# A nanobody against a HEPN domain protein

The target was a HEPN domain-containing protein from Hymenobacter: MLKADHIRYWKETAESDWLAAHDLFRANRHLQCLFFAHLTIEKLSKAHWVQDNVDDHPPRTHNIIRLWTATQLVASADHENTAADLNRFQLEGRYPDYQQVVSQQATEQYTRSLLQEAESLRLWLLSKLP

The starting binder was a nanobody (VHH): EVQLVESGGGLVQPGRSLTLSCAASGFTISSYQVGWYRQAPGKQRELVAAIIRSRINYADSVKGRFTISRDNAKNSIYLQMNSLRPEDTALYYCAAEDRYGGPVYWGQGTQVTVSS

Numbering is sequential along each chain and follows no antibody scheme. Every binding outcome here is a prediction from a modeled interface, and no structure was measured either.

The site was mostly helical. It included the target's acidic D85 and E117, basic R88 and R94, polar Q104 and Q105, and packing surfaces at Y98, V101 and Y110. The nanobody used its framework as well as its CDR loops: Y37 and W106 rested on target V101, while R45 and L47 made backbone hydrogen bonds to target Q104.

Each trial was built on, and compared with, the best design so far, called the reference. Swaps are always in the binder.

## The CDR3 tip and the edge of CDR1

Trial 1, Y100R, left predicted binding unchanged. The tyrosine in CDR3 had only grazed target N63, I65, A84, N87 and R94, and arginine found no lasting partner. There was apparently little to lose here, and the starting design remained the reference.

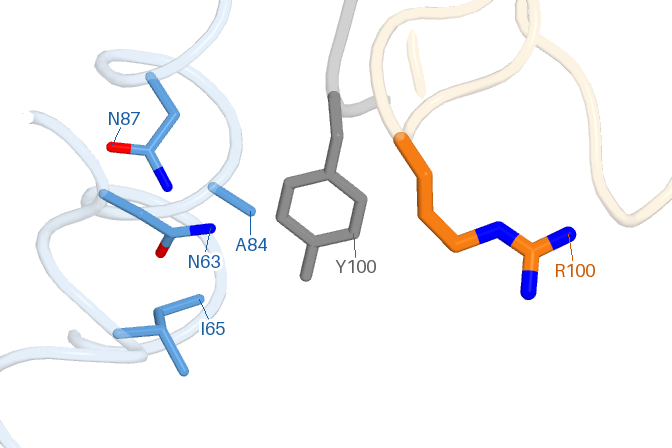
Y100R, with the old side chain in gray, the new one in orange, and target N63, I65, A84 and N87 in blue. Each close-up shows one of several predicted models, with close polar atoms joined by dashes; the discussion ignores those that don't recur across predictions.

In trial 2, G102F greatly reduced predicted binding. The glycine had brushed target R94 and Y98, whereas the variant could not be placed confidently on the target. Glycine takes little room and allows unusual backbone angles, so a large ring may have crowded or reshaped the loop.

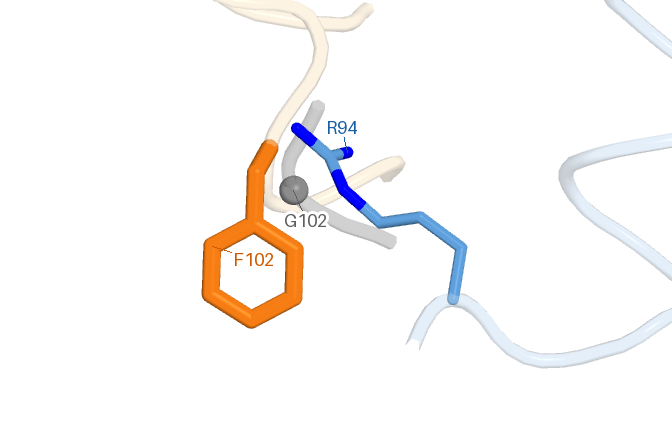
G102F beside target R94.

With Y100D in trial 3, predicted binding stayed about the same. Of the tyrosine's faint contacts, aspartate kept only the one with target R94, and the opposite charges formed no salt bridge. Binder R99 also lost its salt bridge to target D85, at no evident cost. The swap was not kept.

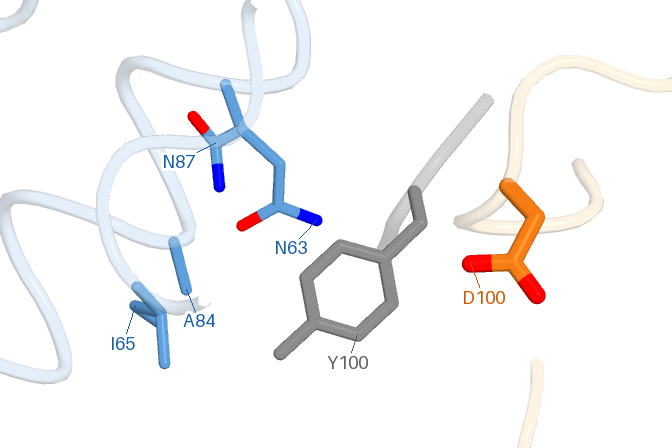
Y100D with target N63, I65, A84 and N87.

Trial 4 made S31T in CDR1, and predicted binding was essentially unchanged. Neither serine nor threonine touched the target steadily, so the added methyl group presumably had nothing to pack against. The bridge from binder R99 to target D85 again disappeared, and the reference stood.

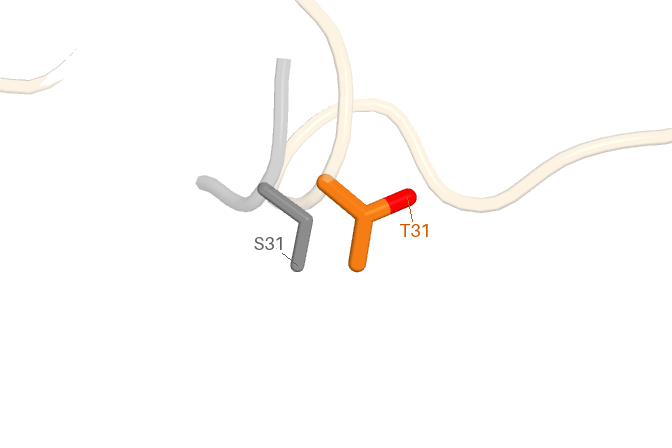
S31T, with no target residue close enough to draw.

G101W, in trial 5, reduced predicted binding. The glycine had made a backbone hydrogen bond to target R94, and with tryptophan there was no reliable model of the complex. Such a bond depends on the exact path of the loop, which the bulky indole may have disturbed.

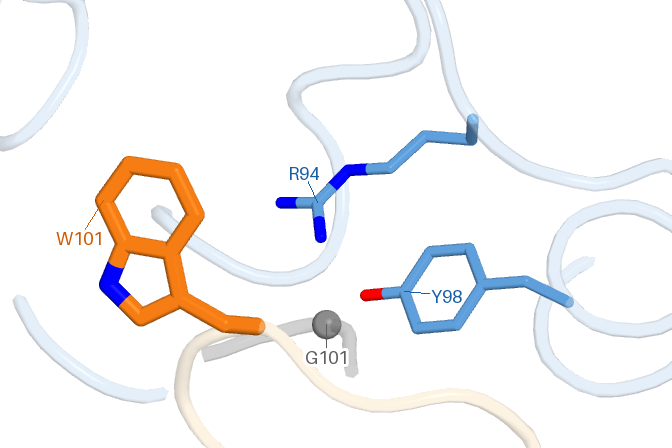
G101W laid onto the reference pose, near target R94 and Y98.

## CDR2 and the helix around target Y110

Trial 6 introduced R55F, which improved predicted binding. Arginine had formed salt bridges to target D85 and E117, packed against Y110 and S113, and hydrogen bonded to S113. Phenylalanine gave up the polar bonds and lay against target Q109 and Y110. Nearby, binder N57 exchanged its packing on target Y110 for a hydrogen bond to T107.

Charged groups must shed water to pair, so a surface salt bridge can be worth less than it looks. A ring probably suited this patch better. R55F was carried forward.

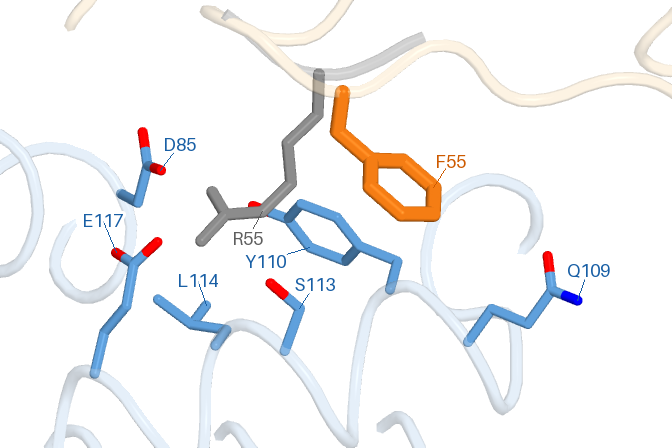
R55F among target D85, Q109, Y110, S113 and E117.

## The loops around target D85 and R88

Trial 7 combined Y100R+G101S+P103Q, and predicted binding was sharply reduced. In the reference, binder Y100 rested on target A84, G101 skimmed target R94, and P103 lay against target Y95. The variant had no dependable placement. Replacing glycine and proline could have changed the loop's shape, but the effects of the swaps could not be separated.

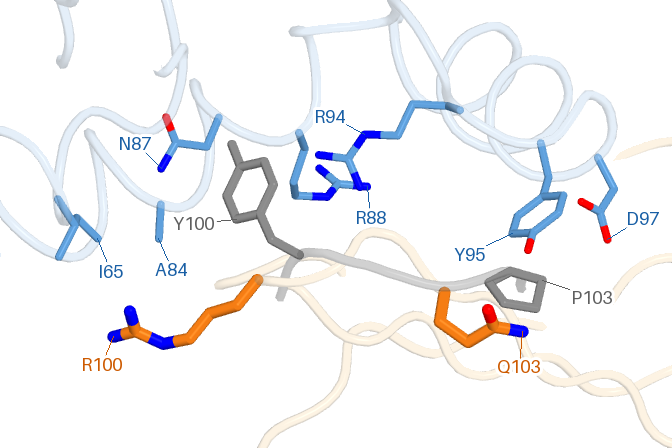
Y100R and P103Q laid onto the reference pose, with target A84, R88, R94 and Y95.

Predicted binding was also greatly reduced by R53Y in trial 8. This CDR2 arginine had packed against target N81 and formed salt bridges to D85 and E117. With tyrosine, the binding arrangement became uncertain. Since binder R55 was already gone, R53 may have supplied positive charge that the acidic patch could no longer spare.

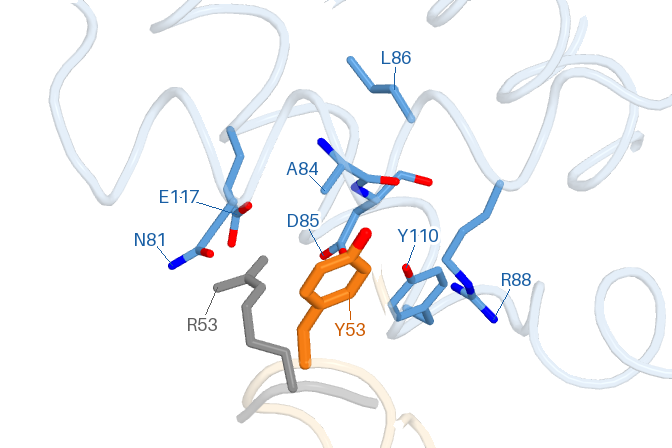
R53Y laid onto the reference pose, near target N81, D85 and E117.

Trial 9 reversed a charge with E97R and strongly reduced predicted binding. The glutamate had paired with target R88, and had both hydrogen bonded to and packed against target Y98. No convincing complex emerged for the variant. Repulsion between the new arginine and target R88 is a plausible cause.

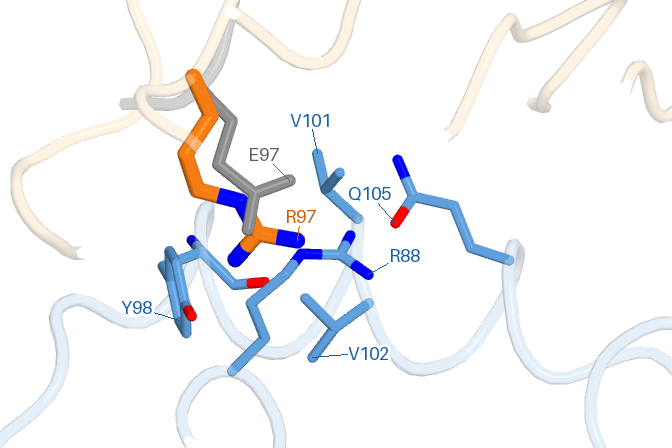
E97R laid onto the reference pose, with target R88, Y98 and V101.

After Y100A in trial 10, predicted binding was about where it had been. Alanine lost the tyrosine's packing on target A84 and made no steady contact of its own. Together with the arginine and aspartate results, this suggested that the side chain contributed little. The reference still carried only R55F.

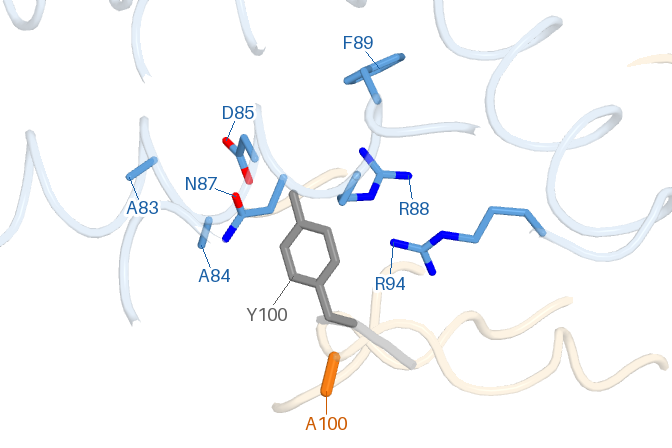
Y100A near target A84, N87 and R94.

## The CDR1 and CDR2 face

In trial 11, Q33I improved predicted binding and joined the reference. Both glutamine and isoleucine packed against target R88, and binder N57 gained packing on target T107. Arginine has a hydrocarbon stem beneath its charged tip, and a branched nonpolar side chain may have fitted against it better than an amide did.

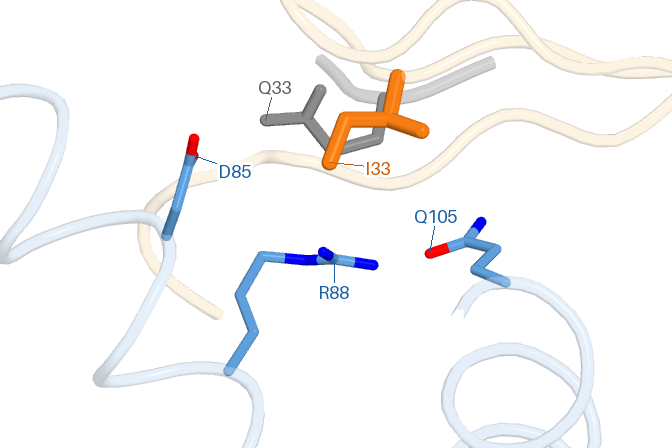
Q33I with target D85, R88 and Q105.

Trial 12, I33Y+N57F+R99N, reduced predicted binding by a wide margin. Binder I33 had leaned on target R88. Binder N57 had hydrogen bonded to target T107 and the backbone of Q105, while binder R99 had bonded to target N81 and D85. The variant could not be positioned reliably. Added bulk or lost polar bonds could have been responsible, and no single swap could be blamed.

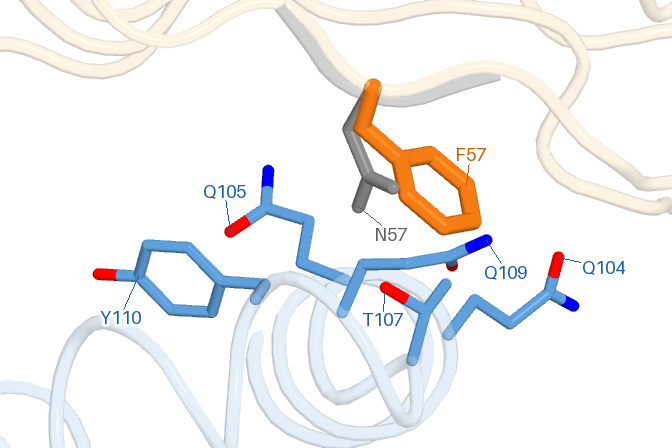
N57F laid onto the reference pose, near target Q105, T107 and Y110.

Predicted binding was reduced by F55I in trial 13. Phenylalanine had covered target Q109, Y110 and S113, but isoleucine reached only Y110 and S113. Farther away, binder E97 lost its packing on target Y98, and binder W106 lost a hydrogen bond to target D97. Hydrophobicity alone seemed insufficient, and the ring's breadth probably mattered.

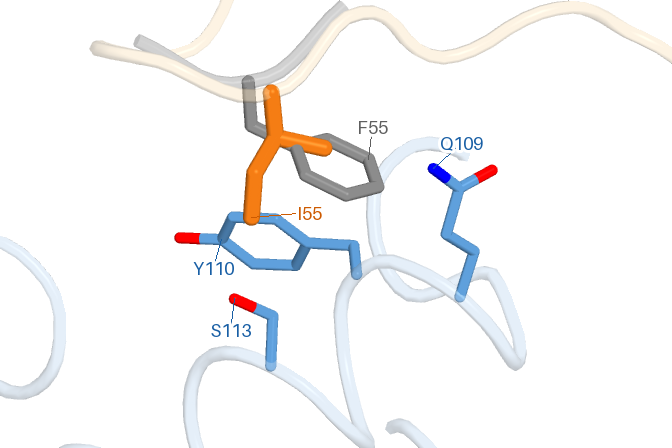
F55I against target Q109, Y110 and S113.

Trial 14 made I33S, and predicted binding was much reduced. Where isoleucine had packed against target R88, serine scarcely reached it. Binder N57 also lost its hydrogen bond and packing with target T107. A small polar side chain probably left this part of the interface underfilled.

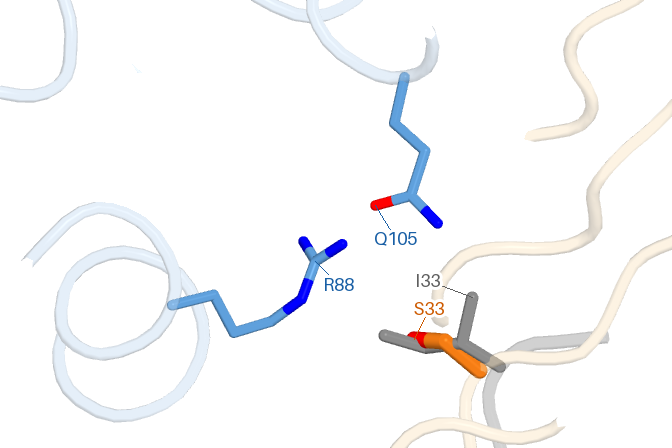
I33S beside target R88 and Q105.

I33D, in trial 15, greatly reduced predicted binding as well. The isoleucine's contact with target R88 gave way to a complex too uncertain to interpret. An acid near an arginine does not guarantee a salt bridge, and this position seemed to favor a longer or less polar side chain that could pack.

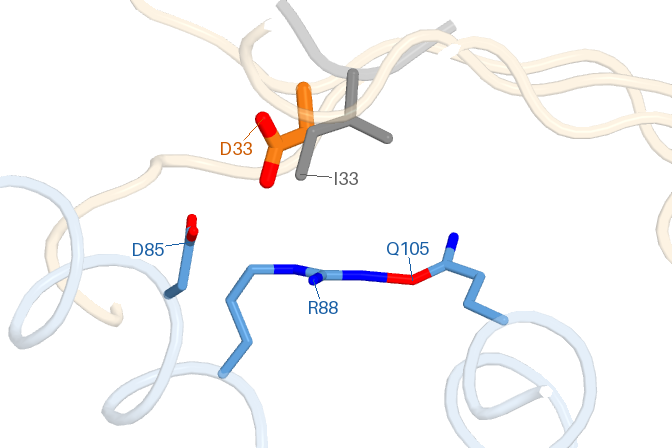
I33D with target D85, R88 and Q105.

## The CDR3 base and neighboring loops

Trial 16 combined S54G+F55R+E97F, with predicted binding sharply reduced. Binder S54 had made no lasting contact, but F55 had lain on target Q109, Y110 and S113, and E97 had engaged target R88 and Y98. The variant yielded no trustworthy arrangement. Earlier trials made the losses of the ring at 55 and the acid at 97 reasonable suspects, though neither was isolated here.

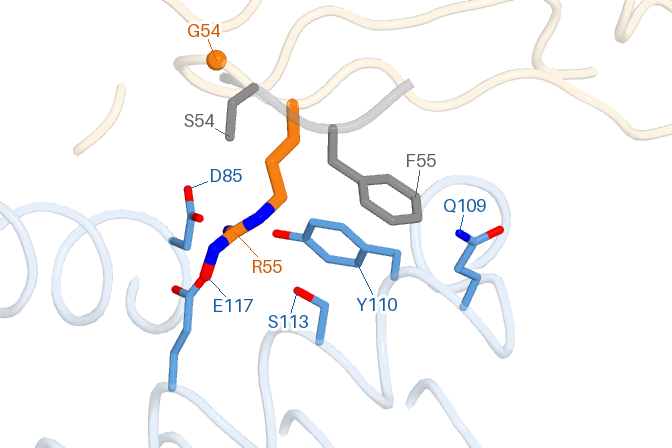
F55R and S54G with target D85, Q109, Y110, S113 and E117.

In trial 17, I29V+E97D+P103R improved predicted binding, and all three swaps entered the reference. Binder position 29 had no steady contact before or after. The shorter acid at 97 kept the salt bridge to target R88 but no longer packed on Y98. Arginine at 103 lightly touched target Y98, where proline had lacked a steady partner, and binder R99 lost its hydrogen bond to target N81. These contacts did not explain the gain, which could be credited only to the set.

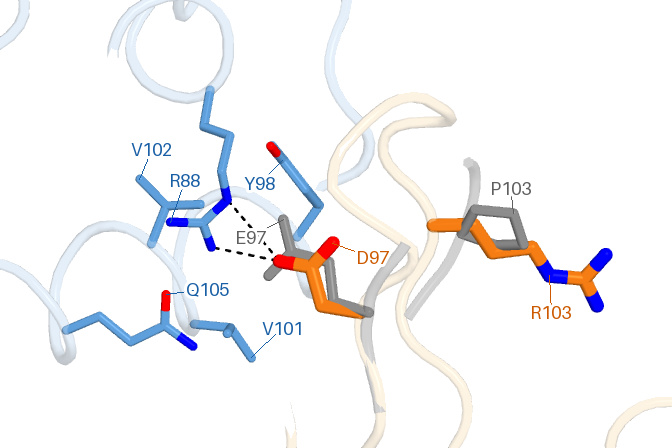
E97D and P103R near target R88, Y98 and V101.

Trial 18, S54G+D97V+R103Y, greatly reduced predicted binding. Binder position 54 still had no steady contact, and 103 still only grazed target Y98. Valine at 97 packed against target Y98 and V101 but could not form the salt bridge to R88.

The framework's contacts changed too. Binder Y37 lost its hydrogen bond to target Q105, and R45 and L47 lost their backbone bonds to target Q104. Binder R45 bonded to target Q100 instead, while I33 and R53 gained packing on target Q105 and D85, respectively. Losing the acid may have let the binder shift, although the accompanying swaps left that uncertain.

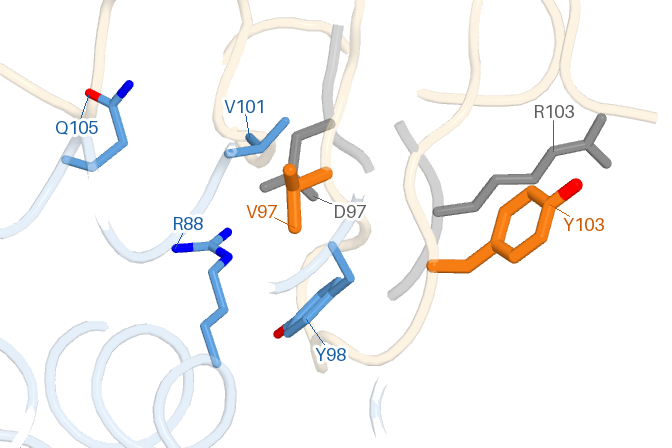
D97V and R103Y with target R88, Y98, V101 and Q105.

## The whole interface

The best design was the reference from trial 17, carrying I29V+Q33I+R55F+E97D+P103R. Its predicted binding was greatly improved over the start, and its interface was modeled with moderate confidence.

Its sequence was: EVQLVESGGGLVQPGRSLTLSCAASGFTVSSYIVGWYRQAPGKQRELVAAIIRSFINYADSVKGRFTISRDNAKNSIYLQMNSLRPEDTALYYCAADDRYGGRVYWGQGTQVTVSS

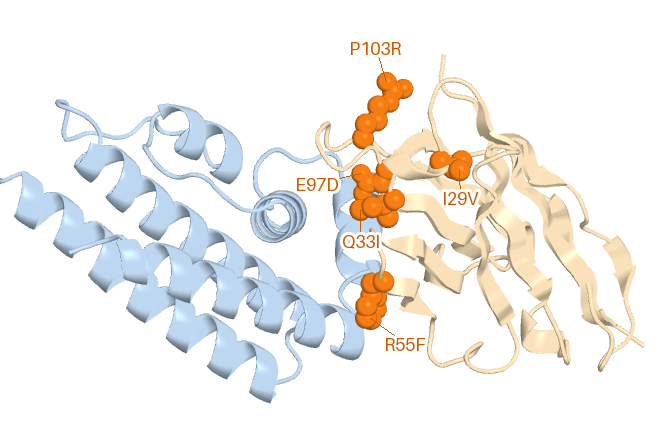
The final complex, with the target in pale blue, the binder in pale orange, and side chains that differ from the start as orange spheres.

For this target, the predictions favored meeting R88 with both nonpolar packing and opposite charge: isoleucine at binder position 33 and an acid at 97. In CDR2 they favored arginine at 53, facing target D85 and E117, and phenylalanine at 55, lying along target Q109, Y110 and S113. Binder N57 supplied hydrogen bonds to target Q105 and T107, and framework residues Y37, R45, L47 and W106 covered target V101, Q104 and Q105, although none of these binder residues was tested alone.

Binder position 100 tolerated very different side chains, and 31 accepted a conservative swap. The predictions argued against bulky rings in place of G101 or G102, short polar or acidic residues at 33, tyrosine at 53, giving up the ring at 55, and positive charge at 97.